# Shaping a minibinder against a Pedobacter G3E family GTPase

The binder covers a mostly helical surface of a G3E family GTPase from Pedobacter, where exposed hydrophobic side chains lie among acidic residues, loops and a stretch of strand.

Target sequence: MKAKEVTILTGFLGAGKTTVLNAVISKMKDTRFAIIENEIGSESIDAGLIIKGDEDIVELNNGCICCTLNDDLFEILNNLWDKKDSWDHLIIEATGIADPANIAHPFLTMDQVKRGYDLKRVICIVDAELIEDQLKERPEAIKQIAFSDSILLNKVERVSEDYVKELQAVLKAINPFAEILIAAQDDFQVRKMFARERFANFYSNPKPVSTPRGMFSLSNGTDEKQSLLAFAASHQKHEHSDIETILLKYKESLNIEELEHRMMVFLIVQSANVYRIKGIIYSHLFQSRIILQTVGKSLSITLGENWLPDEIKETKIVVIGKGLKVFGFDKMFRTCLYTESELK

Starting binder, a helical protein of 94 residues: MEREERRRRRLRRLERANRKLERGFDRLMRVGSSNDRERRELRRRAFELAFYLNNFIRYVARFIDRVDEEIFEVLEELIDEFEDIVEELYRRRR

All structures and binding effects here come from computation and would take experiments to confirm. Each step makes one change to the parent sequence, meaning the best binder so far, and is compared with it.

## The target's hydrophobic patches and strand

Tyr59, on binder helix 2, hydrogen-bonds to target His261 and rests against His261, Met264 and Ile268. What does p.Tyr59Leu do?

Prediction: It is predicted to weaken binding greatly, leaving no reliable bound arrangement. Leucine probably cannot replace the ring's broad surface and its hydroxyl.

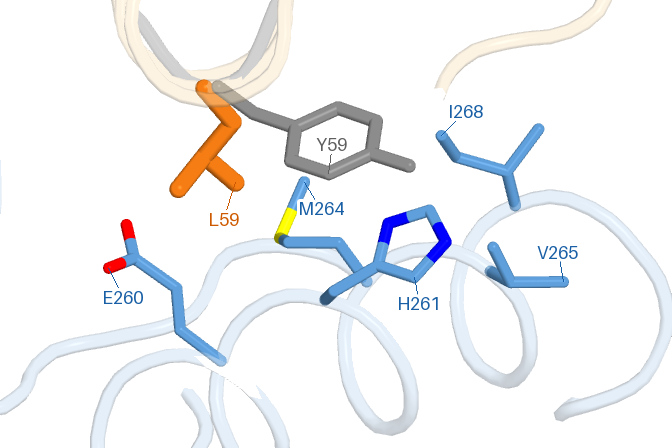
Change p.Tyr59Leu overlaid on the parent's pose, with the old side chain gray, the new one orange and target residues, including His261, Met264 and Ile268, blue. Here and below, any dashes link polar atoms that lie close in one sampled model; the text goes by what most predictions agree on, which may be fewer bonds.

Met29, on binder helix 1, touches target Phe74. How does p.Met29Leu fare?

Prediction: Modelled binding is essentially unchanged, so methionine stays. Leucine also reaches Phe74, suggesting that either hydrophobic side chain serves.

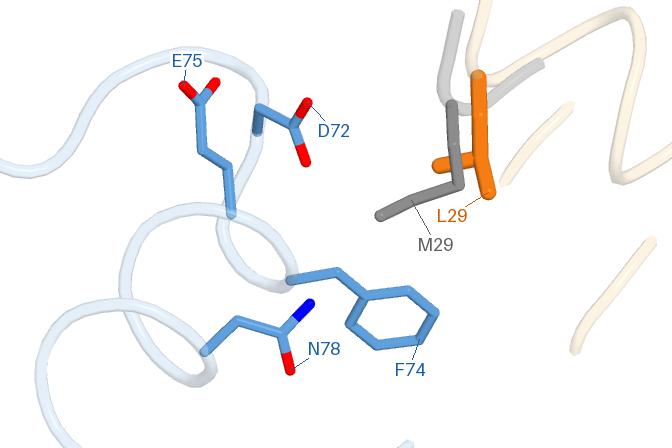
Change p.Met29Leu near target Phe74, Glu75 and Asn78.

On helix 2, binder Asn55 lies against target Ser298 and hydrogen-bonds to the Leu299 backbone. What follows from p.Asn55Gln?

Prediction: This is predicted to weaken binding. Glutamine keeps those contacts and adds target Met264, but binder Met29 loses target Phe74 and binder Glu48 loses target Asn102. The longer side chain may shift how the binder sits.

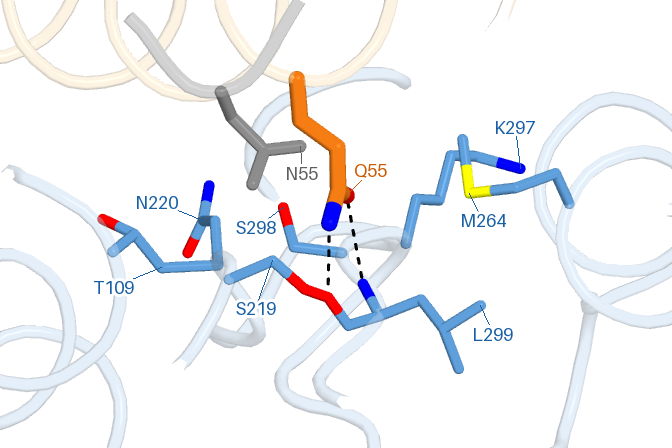
Change p.Asn55Gln beside target Met264, Ser298 and Leu299.

Binder Phe25, on helix 1, meets target Phe74. What is the effect of p.Phe25Trp?

Prediction: Computed binding holds level, and the change is not kept. Tryptophan reaches target Met110 as well as Phe74, and binder Asn54 gains a hydrogen bond to the target Thr109 backbone. These added contacts bring no evident benefit.

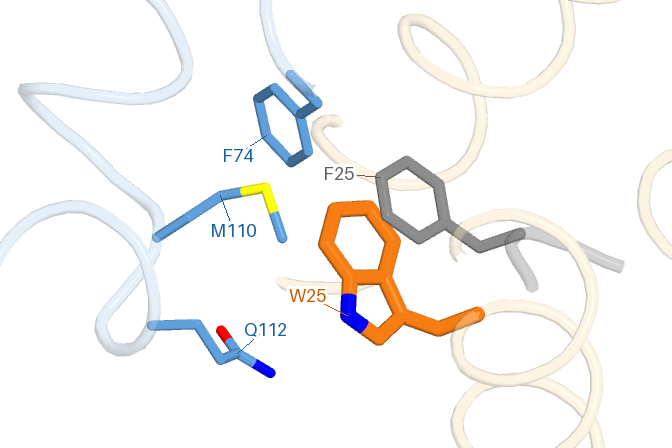
Change p.Phe25Trp with target Phe74 and Met110.

## Helix 2 and the target's loops

Binder Asn54 only grazes target Thr109 and Met110. What happens with p.Asn54Phe?

Prediction: Binding is predicted to weaken, although the ring settles against Met110. A polar amide may suit the nearby target backbone better.

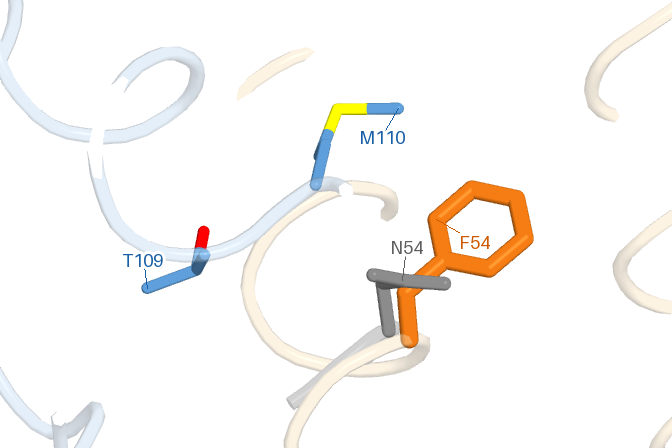
Change p.Asn54Phe next to target Thr109 and Met110.

What about p.Asn54Val, replacing the same asparagine at the edge of target Thr109 and Met110?

Prediction: Valine is predicted to weaken binding sharply. It makes no lasting target contact, and despite gains elsewhere, binder Phe25, Glu48 and Asn55 each lose an interaction. Both replacements remove the amide, and valine's branching may also strain the helix.

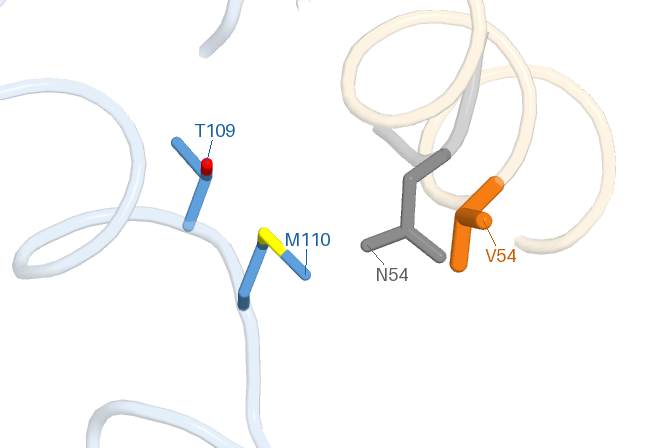
Change p.Asn54Val next to target Thr109 and Met110.

Binder Arg43 lies against target Asp72, forms a salt bridge with it and hydrogen-bonds to the Asp71 backbone. How does p.Arg43Ala compare?

Prediction: Much weaker binding is expected. Alanine has no stable contact with the target, probably because it lacks the reach and charge to engage this acidic loop.

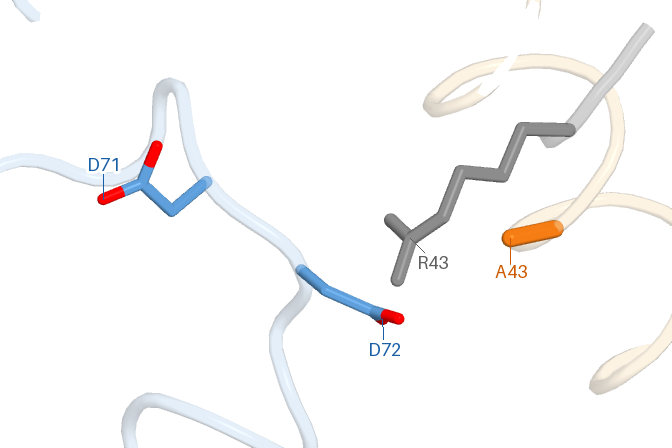
Change p.Arg43Ala facing target Asp71 and Asp72.

Binder Phe51 nestles among target Phe74, His105, Pro106 and Met110. What does p.Phe51Lys do?

Prediction: It is predicted to weaken binding severely, and no dependable complex emerges. Exchanging a ring for a charge in this largely nonpolar site is the likely cost.

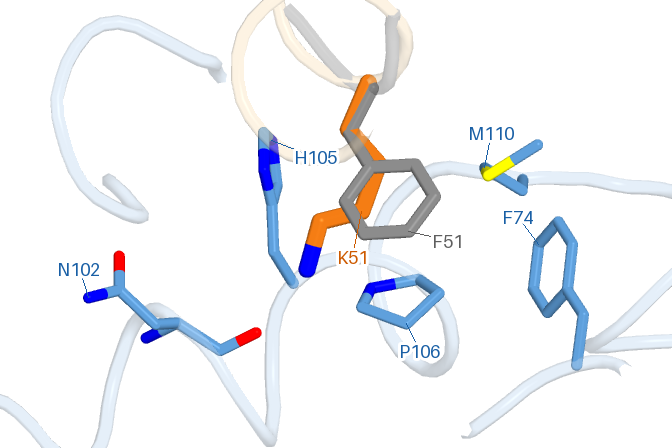
Change p.Phe51Lys overlaid on the parent's pose, among target Phe74, His105, Pro106 and Met110.

Binder Arg43 engages target Asp72 and the Asp71 backbone. What comes of p.Arg43Tyr?

Prediction: Predicted binding weakens markedly. Tyrosine touches both aspartates and hydrogen-bonds to Asp72, but cannot form a salt bridge. Together with alanine, this suggests a need for positive charge.

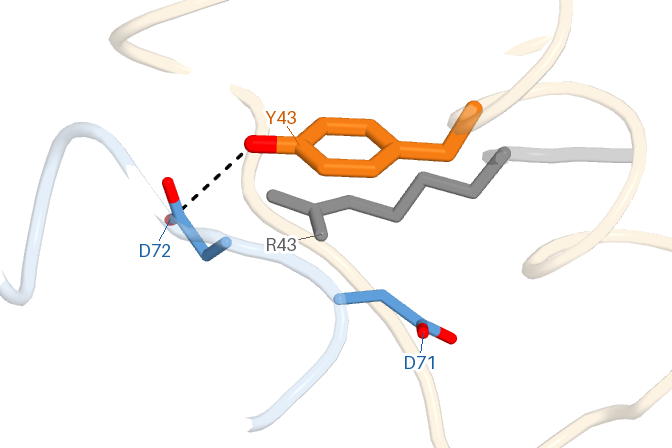
Change p.Arg43Tyr facing target Asp71 and Asp72.

One turn earlier, binder Arg40 just brushes target Asp71. How does p.Arg40Gln fare?

Prediction: Little difference in binding is predicted, and arginine stays. Glutamine touches Asp71 just as lightly, so charge seems less important at this peripheral position.

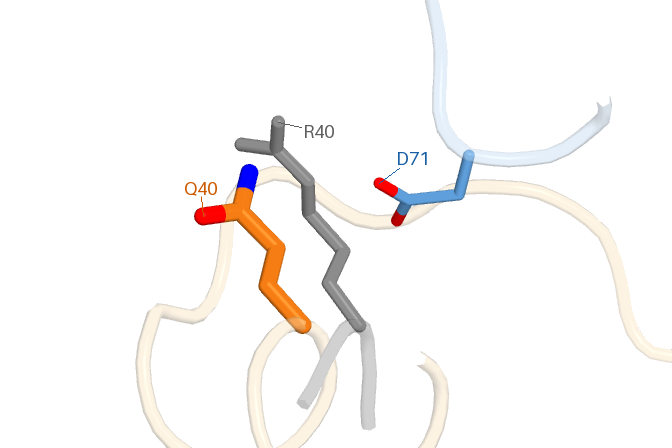
Change p.Arg40Gln near target Asp71.

Binder Phe47 makes only glancing contact with target Asp71, Asp72 and Phe74. What is the effect of p.Phe47Gly?

Prediction: The change is predicted to weaken binding drastically, and the binder can no longer be placed with confidence. Such light contacts do not explain this. Glycine may destabilize the helix or remove support for neighboring side chains.

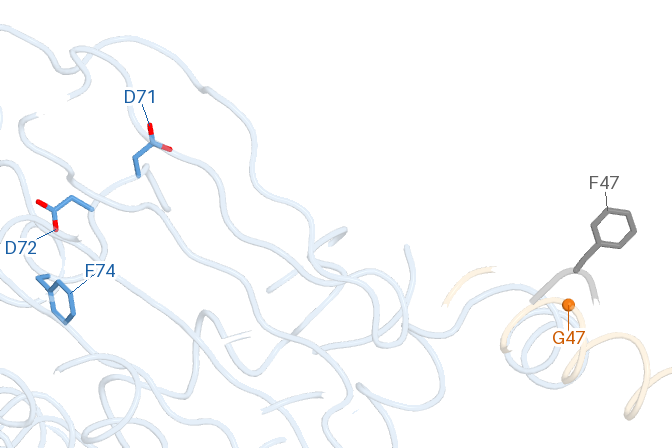
Change p.Phe47Gly overlaid on the parent's pose, by target Asp71, Asp72 and Phe74.

The parent sequence is still the starting binder, whose Glu48 touches and hydrogen-bonds to target Asn102. What follows from p.Glu48Gln?

Prediction: This is predicted to strengthen binding, and Gln48 enters the parent sequence. Glutamine stays against Asn102 and hydrogen-bonds to its backbone. Shedding a negative charge near an acidic surface, while remaining polar, plausibly helps.

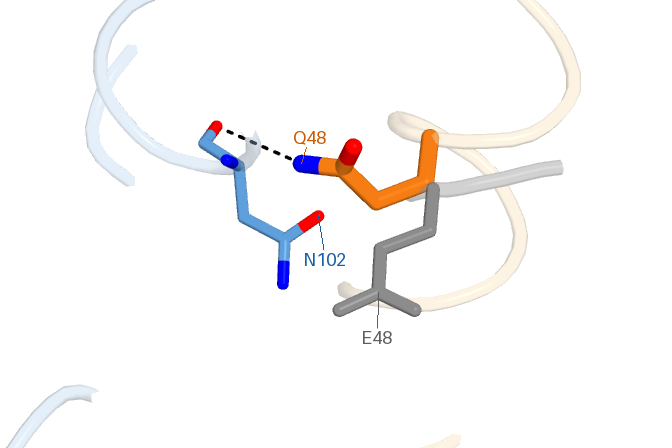
Change p.Glu48Gln beside target Asn102.

In this new parent sequence, binder Arg43 rests on target Asp72 and pairs with its charge. What happens with p.Arg43Lys?

Prediction: Binding is expected to stay about the same, so arginine is retained. Lysine preserves the salt bridge, though binder Ser33 loses a hydrogen bond to target Asp71. Set against alanine and tyrosine, this again points to charge.

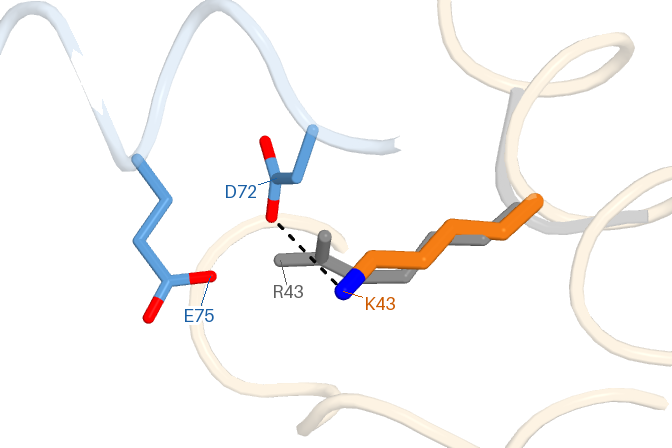
Change p.Arg43Lys with target Asp72 and Glu75.

Binder Phe51 still contacts target Phe74, His105, Pro106 and Met110. How does p.Phe51Tyr compare?

Prediction: Tyrosine is predicted to strengthen binding and is carried forward with Gln48. It keeps target His105, Pro106 and Met110, and trades Phe74 for contact and a hydrogen bond with Asp72. Binder Gln48 gains a hydrogen bond to target His105, while binder Arg58 comes near the like charge of target Lys114. Unlike lysine, tyrosine adds a polar group while preserving the ring, which may explain the gain.

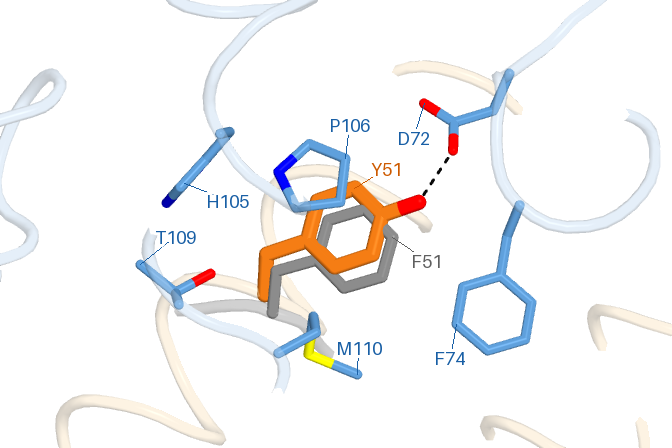
Change p.Phe51Tyr among target Asp72, Phe74, His105, Pro106 and Met110.

## The two ends of helix 2

Binder Arg62 forms a salt bridge with target Glu260. What does p.Arg62Lys do?

Prediction: The computed effect on binding is neutral, and the change is set aside. Lysine lies against Glu260 and maintains the bridge, so either positive side chain appears adequate.

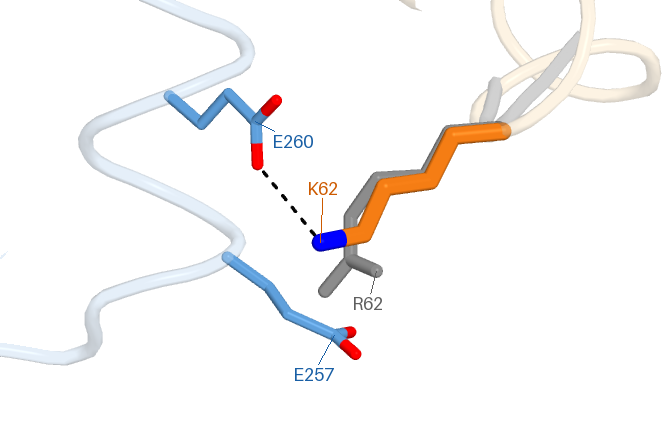
Change p.Arg62Lys near target Glu257 and Glu260.

Binder Arg44 hydrogen-bonds to the backbone of target Asn70. What comes of p.Arg44Gly?

Prediction: Modelled binding hardly moves, and the parent sequence stands. Glycine has no persistent target contact, implying that this hydrogen bond contributes little.

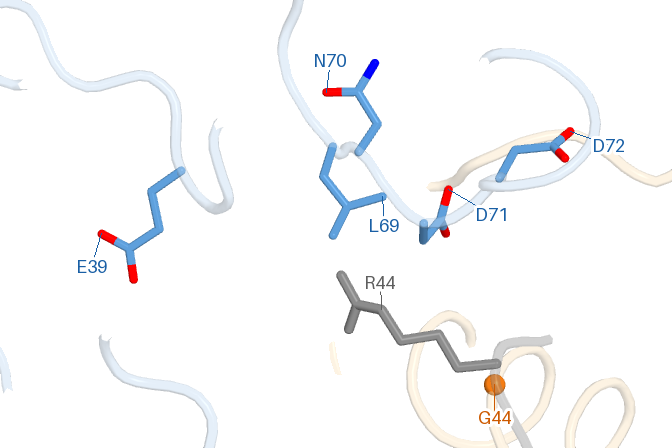
Change p.Arg44Gly by target Asn70, Asp71 and Asp72.

Binder Phe63 lies across target Glu257, Glu260 and His261. How does p.Phe63Leu fare?

Prediction: Leucine is predicted to weaken binding greatly, with no trustworthy docking arrangement. A flat ring probably covers the histidine and the glutamates' carbon chains better than a smaller, branched group.

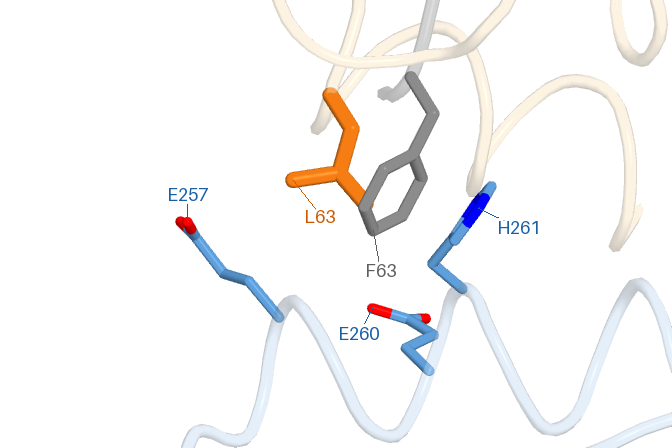
Change p.Phe63Leu overlaid on the parent's pose, against target Glu257, Glu260 and His261.

## The whole interface

The best design combines p.Glu48Gln and p.Phe51Tyr. It is predicted to bind more strongly than the starting binder, with a confidently modelled interface.

Final sequence: MEREERRRRRLRRLERANRKLERGFDRLMRVGSSNDRERRELRRRAFQLAYYLNNFIRYVARFIDRVDEEIFEVLEELIDEFEDIVEELYRRRR

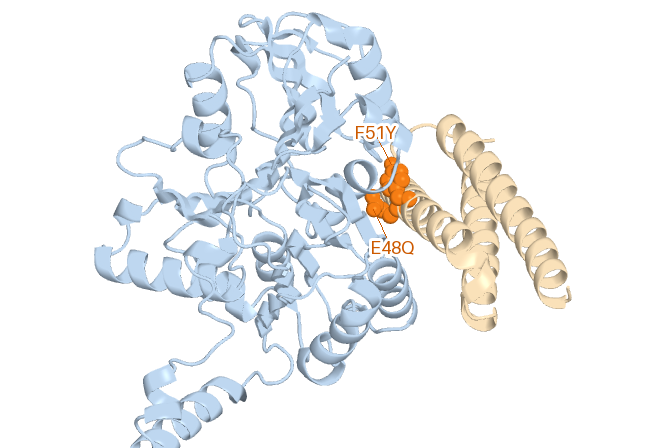
The final complex, with the target pale blue, the binder pale orange and the side chains from p.Glu48Gln and p.Phe51Tyr as orange spheres.

The predictions favor an interface carried by binder helix 2 and its aromatic side chains: Phe47 beside the target's acidic loop, Tyr51 between target Asp72 and the Pro106 patch, and Tyr59 and Phe63 around target His261. They also favor a positive charge at binder position 43, neutral glutamine at 48 and asparagine at 54 and 55. Binder positions 25, 29, 40, 44 and 62 each tolerate the one alternative tried, without gain.

On the same computed evidence, avoid replacing those helix 2 rings with nonaromatic residues, removing the charge at 43, making 54 hydrophobic or lengthening 55.